# A nanobody against a Campylobacter DUF4156 protein

Our target was a DUF4156 domain protein from Campylobacter. The site lay across its strands and an adjoining helical surface, mixing charged side chains with aromatic and aliphatic ones.

Target sequence: MLLFSACSTTSIPLNPKAQGIAISDNIDKTCKLVGNVSGLDKNAGMSAVKSNSELKMNAYNDLRNKSVKFGTDVKLKIKDEKCDVIITGFFTSERKEIDCWQLDSTKVTLVSAYYVFADVYDCE

Starting nanobody: QVQLQESGGGLVQPGGSLRLSCAASGDISSLDLMGWYRQSPGKQRELVATIFSSGPTFHVYSVKGRFTISRENAKNAWYLQMNSLKPEDTGVYYCHAPRQGEDDSWGQGTQVTVSS

The predicted pose of the binder on its target:
Amino acid sequence: MLLFSACSTTSIPLNPKAQGIAISDNIDKTCKLVGNVSGLDKNAGMSAVKSNSELKMNAYNDLRNKSVKFGTDVKLKIKDEKCDVIITGFFTSERKEIDCWQLDSTKVTLVSAYYVFADVYDCE
Amino acid sequence: QVQLQESGGGLVQPGGSLRLSCAASGDISSLDLMGWYRQSPGKQRELVATIFSSGPTFHVYSVKGRFTISRENAKNAWYLQMNSLKPEDTGVYYCHAPRQGEDDSWGQGTQVTVSS
Repeated sequence: MLLFSACSTTSIPLNPKAQGIAISDNIDKTCKLVGNVSGLDKNAGMSAVKSNSELKMNAYNDLRNKSVKFGTDVKLKIKDEKCDVIITGFFTSERKEIDCWQLDSTKVTLVSAYYVFADVYDCE
Repeated sequence: QVQLQESGGGLVQPGGSLRLSCAASGDISSLDLMGWYRQSPGKQRELVATIFSSGPTFHVYSVKGRFTISRENAKNAWYLQMNSLKPEDTGVYYCHAPRQGEDDSWGQGTQVTVSS
């Protein structure tokens, strides 16, 4: 008997060294900006499609993993989240760049890429 | 590794125009989102515009309607057409390409100076 996995999605696990890297809306004024970083994840576009929450989780894990070079306890302040989306009408489809926060209020057919951008702070 | 090289900066009067270019080389097959950032003296580097390989673009509010990002996929090149330039547009402009699992790629920067 052959078991077929129709398709699998790729995930980006969080590096253990990044577990102390926090994302925060509020950065103490005593913290020092030490860099900037981005994270991303994409759908390959056909056989296995990640949900919006999976794409976001992977993009945020990529972001935190890449931030380890600044320190294992730095704080990240999100600056932008950009999504490449496909919106399919009855007879047409359209590619758009939207802010990813609009995904809740915008009916999209597919999120093909999720990008997140952050400033990196050292709050020692 | 991806190498990015900017060109096209210079000195212009307010109201003038410049066209910046960014050429990419190296392992370019993974590139998708490209962008332009700028850094004014004494300030943090800030986003100006982005473009996906699929075509969609974004421009920050302060440049919307004046700047246009574009790409030429056959040449692995990106452009920033800058019209109606203002003194506050003065700064070093960098092209930028995020990479999954790797450090982002940055150019070395090109100076844009807008003064009367």

Every structure and binding effect here came from computer models, with nothing measured. Numbering ran sequentially along each chain, without an antibody scheme. Mutations were always in the binder, and each trial was compared with the parent, the best design so far.

## 1. Pro56→Thr, Asp104→Arg

We would expect this variant to bind far more weakly than the parent. Pro56, in CDR2, had rested on target Arg95, Lys96 and Glu97. Asp104, in CDR3, had hydrogen-bonded to target Ser38 and formed a salt bridge with Lys66. The variant had no reliable pose, but arginine facing that lysine was a plausible liability.

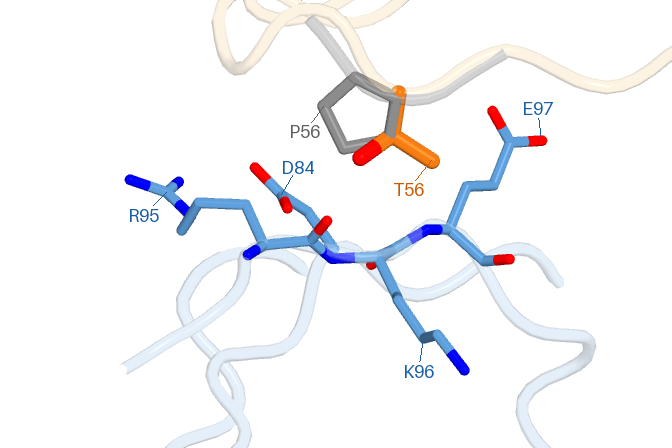
Pro56→Thr overlaid on the parent's pose near target Arg95, Lys96 and Glu97, with the old side chain gray, the new orange and the target blue. Throughout, dashed lines are the polar contacts of just the one model drawn; only those that persist from model to model count as bonds in the text.

## 2. Thr50→Leu, Asp104→Leu

This pair was predicted to bind far less avidly than the parent. Thr50, in CDR2, had hydrogen-bonded to target Glu97. Leucine side chains could replace neither that bond nor Asp104's salt bridge, though the model was too uncertain to show what mattered.

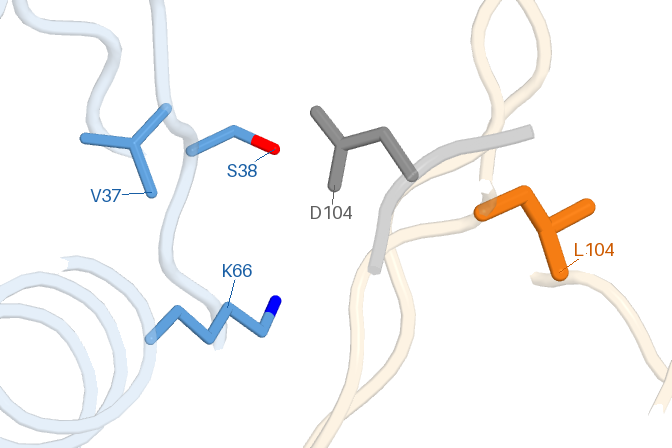
Asp104→Leu near target Ser38 and Lys66.

## 3. Leu33→Ala, Phe52→Arg

In prediction, this binder badly underperformed the parent. Leu33, in CDR1, had covered target Tyr115 and Phe117, while Phe52, in CDR2, lay against Cys83, Asp84, Glu97 and Tyr115. No dependable pose emerged; shrinking one hydrophobic side chain and charging the other may have undone their packing.

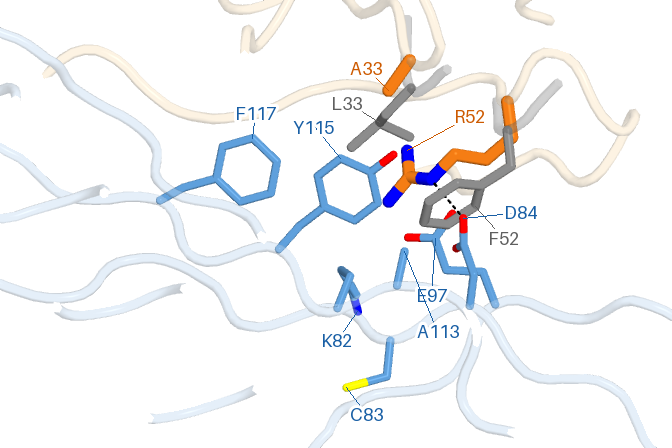
Leu33→Ala and Phe52→Arg near target Glu97, Tyr115 and Phe117.

## 4. Pro56→Ser, Gln100→Ala, Asp104→Glu

The computed verdict was strongly unfavorable, with the pose unresolved. Gln100, in CDR3, had lain against target Ile12 and Leu40 and hydrogen-bonded to Asp41 and the Leu40 backbone. Alanine offered much less surface, and glutamate kept Asp104's charge at a different reach, but the effects were inseparable.

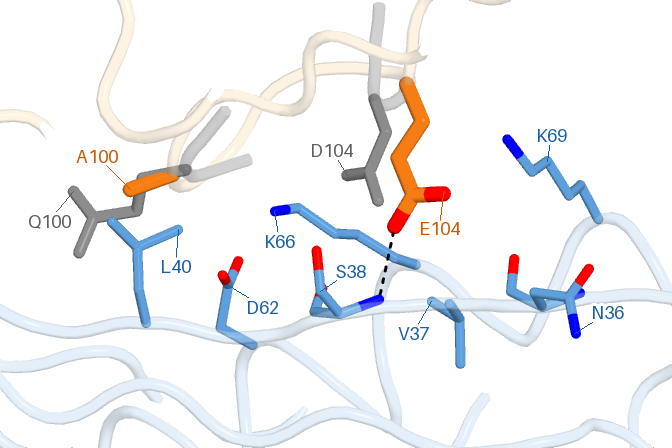
Gln100→Ala and Asp104→Glu near target Ser38, Leu40 and Lys66.

## 5. Leu33→Arg, Ser54→Asp, Gly101→Asp

Predicted affinity was much lower than the parent's, and the placement was uncertain. Ser54, in CDR2, had hydrogen-bonded to target Asp84 and Arg95, and Gly101's backbone to Asp62. Both new aspartates risked repulsion from those acids, while arginine put a charge beside the target's aromatic patch.

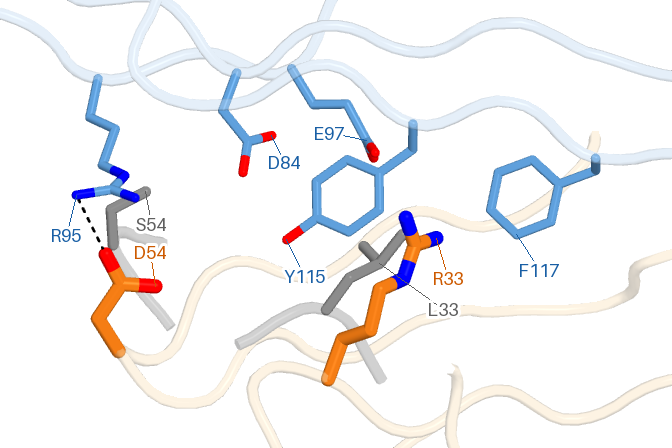
Leu33→Arg and Ser54→Asp near target Asp84, Arg95, Tyr115 and Phe117.

## 6. Phe52→Asn, Gly101→Gln, Asp104→Pro

We would expect much weaker binding from this trio. It removed the ring against target Tyr115, the flexible glycine by Asp62 and the charge paired with Lys66. Without a trustworthy pose, any of these could have been responsible.

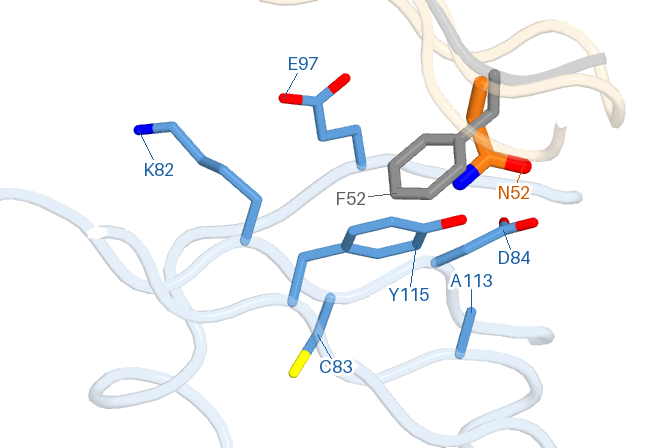
Phe52→Asn overlaid on the parent's pose near target Asp84, Glu97 and Tyr115.

## 7. Phe52→Leu, Arg99→Val

This variant was predicted to bind less avidly than the parent, and its pose was doubtful. Leucine stayed hydrophobic but lacked Phe52's flat face. Arg99 had bonded to target Lys66 through its backbone, which branched valine might have repositioned.

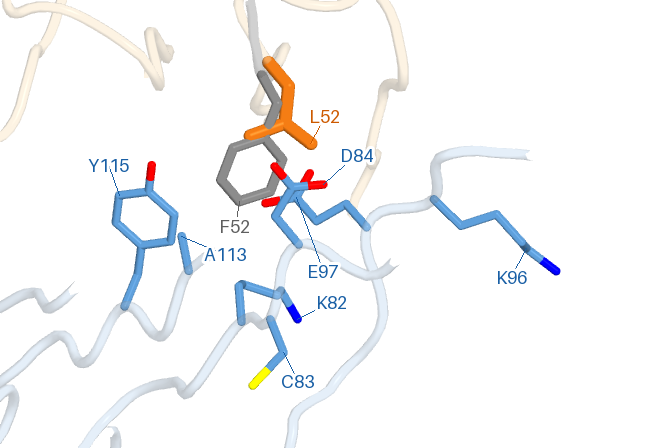
Phe52→Leu near target Asp84, Glu97 and Tyr115.

## 8. Leu33→Met, Ser54→Tyr, Asp104→Val

As modelled, this binder fell far short of the parent and found no convincing pose. Methionine was a mild change beside the target's aromatics. Tyrosine, however, may have crowded target Asp84 and Arg95, and valine could not pair with Lys66.

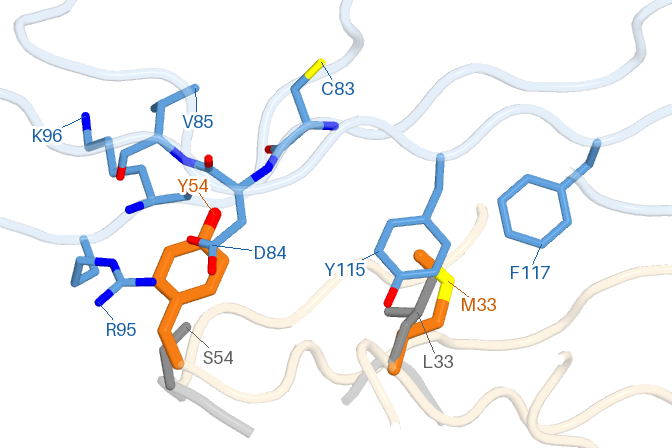
Leu33→Met and Ser54→Tyr overlaid on the parent's pose near target Asp84, Arg95 and Tyr115.

## 9. Pro98→Ala, Glu102→Tyr

The computed verdict was strongly favorable, and this became the parent. In CDR3, Pro98 had leaned on target Tyr115, whereas alanine only grazed Ser38 and Lys66. Tyr102 kept glutamate's backbone bond to Lys66.

Elsewhere, binder Asp32 gained packing against target Leu40, Phe52 reached Lys82, and framework Gln44 bonded to Tyr121. Hydrogen bonds from Asp32 to target Tyr115 and from Arg99 to Lys66 disappeared. Removing proline may have let the loop resettle, but the local contacts did not explain so large a gain, and neither mutation was tested alone.

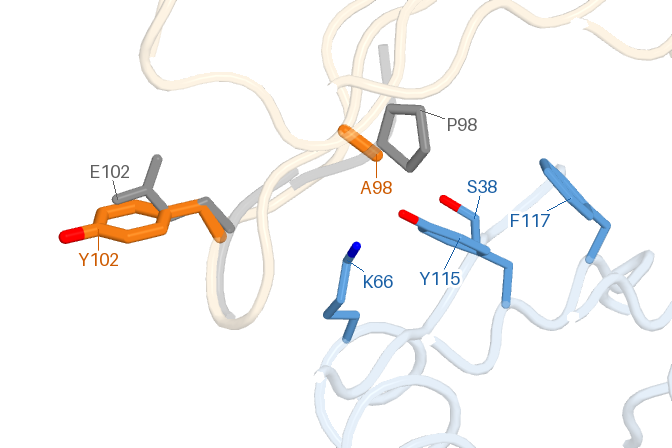
Pro98→Ala and Glu102→Tyr near target Ser38, Lys66 and Tyr115.

## 10. Ser54→His, Tyr102→Trp, Asp104→Arg

Predicted affinity dropped far below the new parent's, with no reliable pose. Larger rings replaced Ser54, bonded to target Asp84, and Tyr102, beside Lys66. Arginine again reversed the charge that had paired with that lysine, a likely contributor.

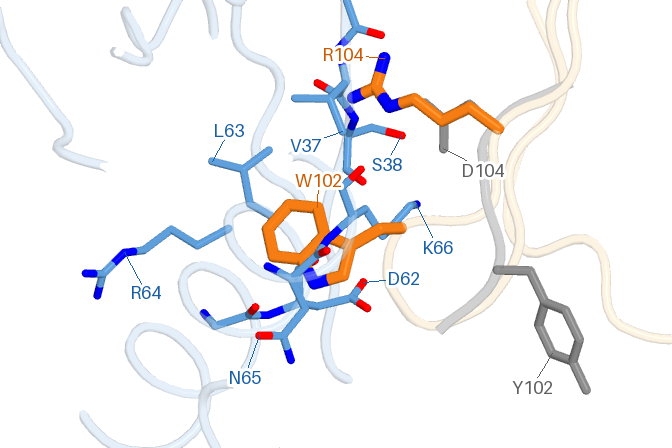
Tyr102→Trp and Asp104→Arg overlaid on the parent's pose near target Ser38, Asp62 and Lys66.

## 11. Thr50→Ser, Pro56→Leu, Gln100→Ile

We would expect tighter binding here, and all three mutations were carried forward. Position 50 just brushed target Phe117 before and after. Proline at 56 had by now packed only against target Glu97; leucine also covered Asp84, Arg95 and Lys96. Ile100 gave up glutamine's hydrogen bonds but nestled against target Ile12, Leu40 and Asp41.

Binder Asp32 and Ser53 gained backbone hydrogen bonds with target Tyr115, and Arg45 with Asn36. Tyr102 lost its bond to target Lys66, and Asp103 its salt bridge to Lys69. Better nonpolar packing may have outweighed the losses, though no single mutation could take credit.

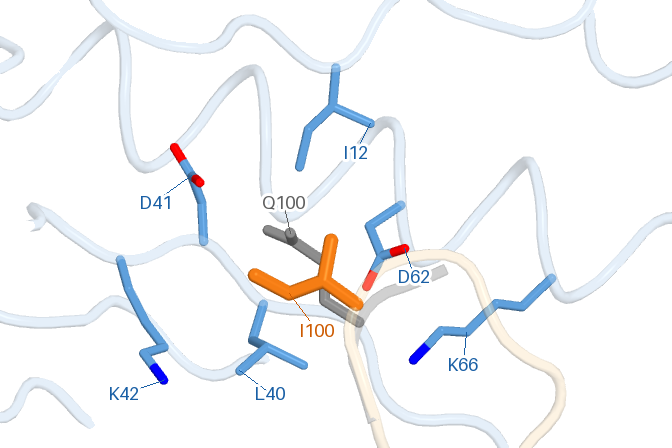
Gln100→Ile near target Ile12, Leu40 and Asp41.

## 12. Asp32→Trp, Ser50→Gly

This pair was expected to bind far less avidly than the parent, and could not be placed reliably. Asp32, in CDR1, had touched target Leu40, bonded with Tyr115 and formed a salt bridge with Lys42. Bulky, neutral tryptophan seemed the likelier culprit, since Ser50 had made little contact.

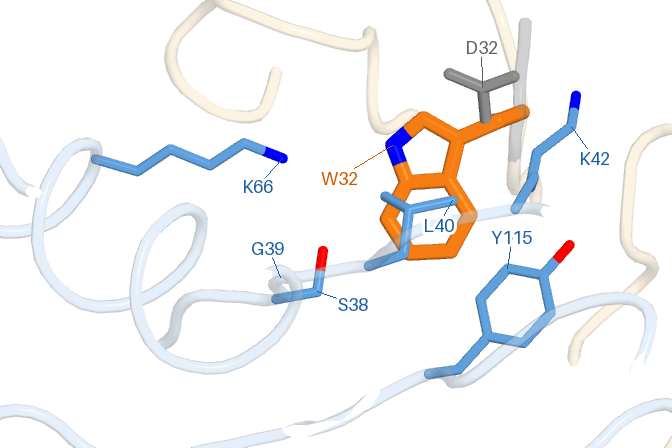
Asp32→Trp overlaid on the parent's pose near target Leu40, Lys42 and Tyr115.

## 13. Leu56→Phe, Ala98→Lys

The prediction put this binder well behind the parent, without a settled pose. Phenylalanine may have fitted poorly in leucine's place against target Arg95 and its neighbors. Lysine at 98 may also have been repelled by target Lys66.

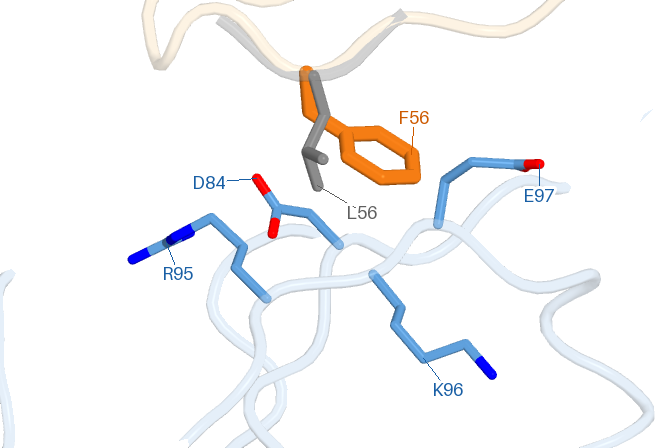
Leu56→Phe overlaid on the parent's pose near target Asp84, Arg95, Lys96 and Glu97.

## 14. Leu33→Ile, Leu56→Ser

The computed verdict was neutral, so the parent stayed. Isoleucine preserved the packing on target Tyr115 and Phe117. Serine traded leucine's broad contact for a hydrogen bond to target Asp84, perhaps offsetting the loss. Binder Asp32 and Ser53 lost their backbone bonds with target Tyr115, and Phe52 slipped off Lys82.

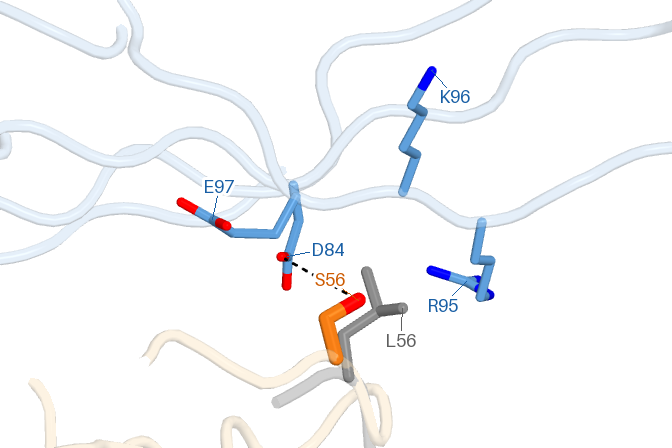
Leu56→Ser near target Asp84, Arg95, Lys96 and Glu97.

## 15. Ser53→His, Ser54→Arg

Predicted affinity was lower than the parent's. His53 exchanged serine's hydrogen bond to target Lys42 for packing, and added a bond to Tyr115. Arg54 lost the bond to target Asp84; although its backbone bonded with Arg95, it brought like charges together. That repulsion may have contributed, along with lost backbone bonds at binder Asp32 and Arg45.

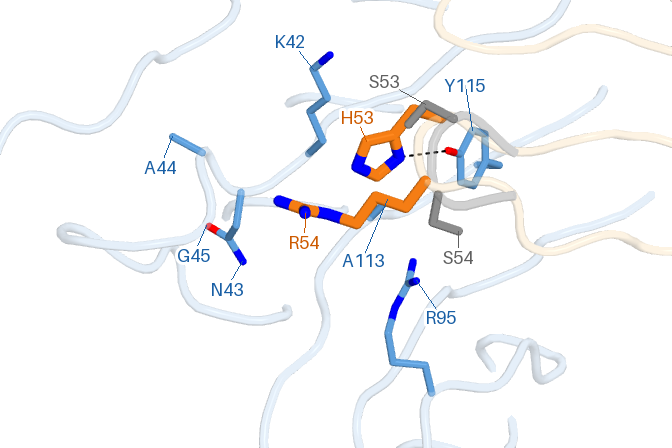
Ser53→His and Ser54→Arg near target Lys42, Arg95 and Tyr115.

## 16. Asp32→Gln, Phe52→Tyr, Gly101→Lys

We would expect far weaker binding, and the pose was uncertain. Glutamine removed the charge paired with target Lys42, and tyrosine added a hydroxyl to a well-packed ring. Lysine might have suited target Asp62, but glycine's small size or flexibility may have mattered more.

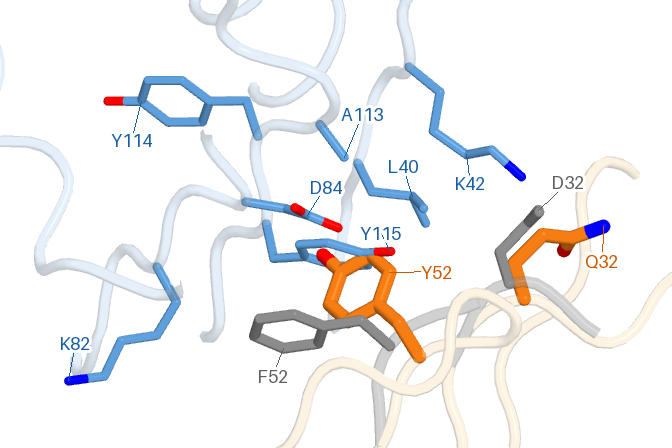
Asp32→Gln and Phe52→Tyr overlaid on the parent's pose near target Lys42, Asp84 and Tyr115.

## 17. Tyr102→Phe, Asp103→His

This variant was predicted to bind much less avidly than the parent, and lacked a credible pose. Tyr102 had only skimmed target Lys66, and Asp103 both Lys66 and Lys69. Such light contacts did not explain the drop, though losing negative charge near lysines might have.

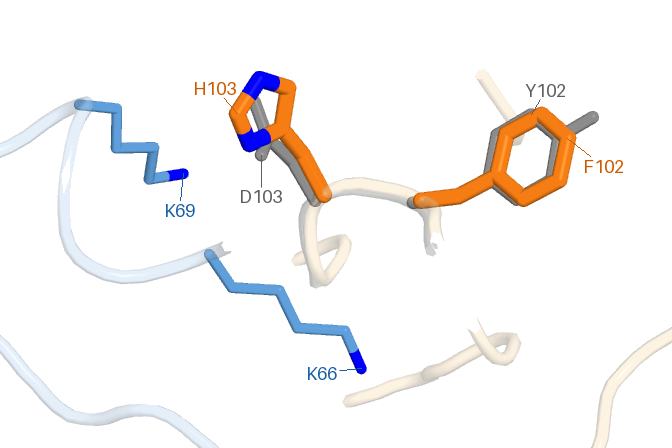
Tyr102→Phe and Asp103→His near target Lys66 and Lys69.

## 18. Asp103→Glu, Asp104→Asn

In prediction, this binder greatly underperformed the parent, with its placement in doubt. Glutamate retained the charge at 103. Asparagine resembled Asp104 in shape and might still have bonded to target Ser38, but could not form the Lys66 salt bridge, the likelier cost.

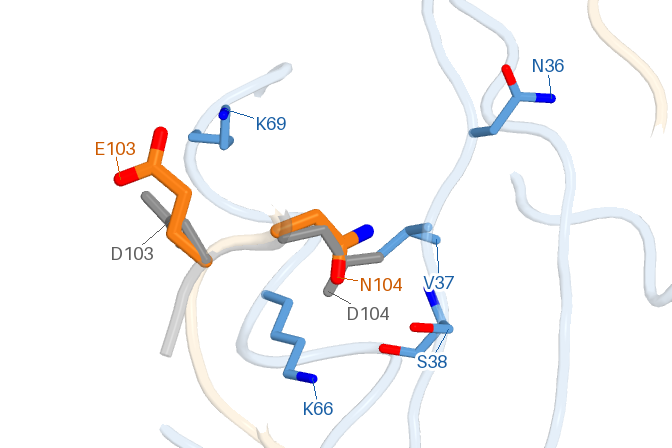
Asp103→Glu and Asp104→Asn overlaid on the parent's pose near target Ser38, Lys66 and Lys69.

## What the target wanted

The best design came from trial 11 and carried Thr50→Ser, Pro56→Leu, Pro98→Ala, Gln100→Ile and Glu102→Tyr. It was predicted to bind far better than the start, with a confidently modelled interface.

Final nanobody: QVQLQESGGGLVQPGGSLRLSCAASGDISSLDLMGWYRQSPGKQRELVASIFSSGLTFHVYSVKGRFTISRENAKNAWYLQMNSLKPEDTGVYYCHAARIGYDDSWGQGTQVTVSS

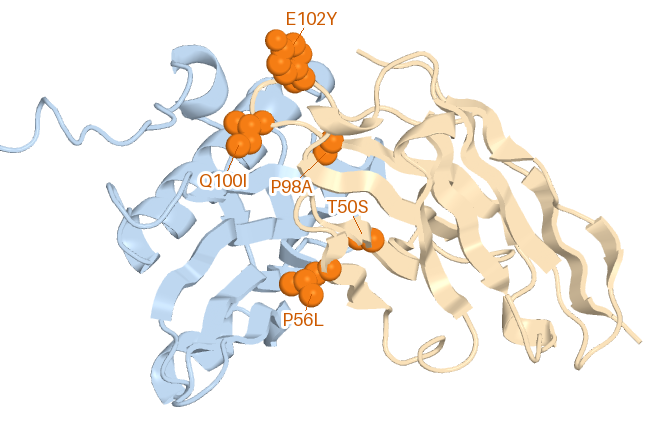
The final complex, with the target pale blue, the binder pale orange and the mutated side chains as orange spheres.

The predictions favored hydrophobic binder residues across the strands: leucine or isoleucine at 33 against target Tyr115 and Phe117, phenylalanine at 52 beside Tyr115, and isoleucine at 100 against Ile12 and Leu40. Position 56 accommodated leucine for packing or serine for hydrogen bonding. The framework also contributed, with Tyr37, Arg45 and Trp106 around target Asn36.

They also favored aspartates at 32 and 104, facing target Lys42 and Lys66, serines at 53 and 54, and glycine at 101 by target Asp62. Ala98 and Tyr102 arrived with the largest gain despite making little contact.

The changes to avoid were added bulk at 54 or 101, positive charge beside target Lys66 or Arg95, and replacement of Phe52 or Asp104, even by close relatives. Because mutations always came in groups, these preferences remained inferences about individual positions.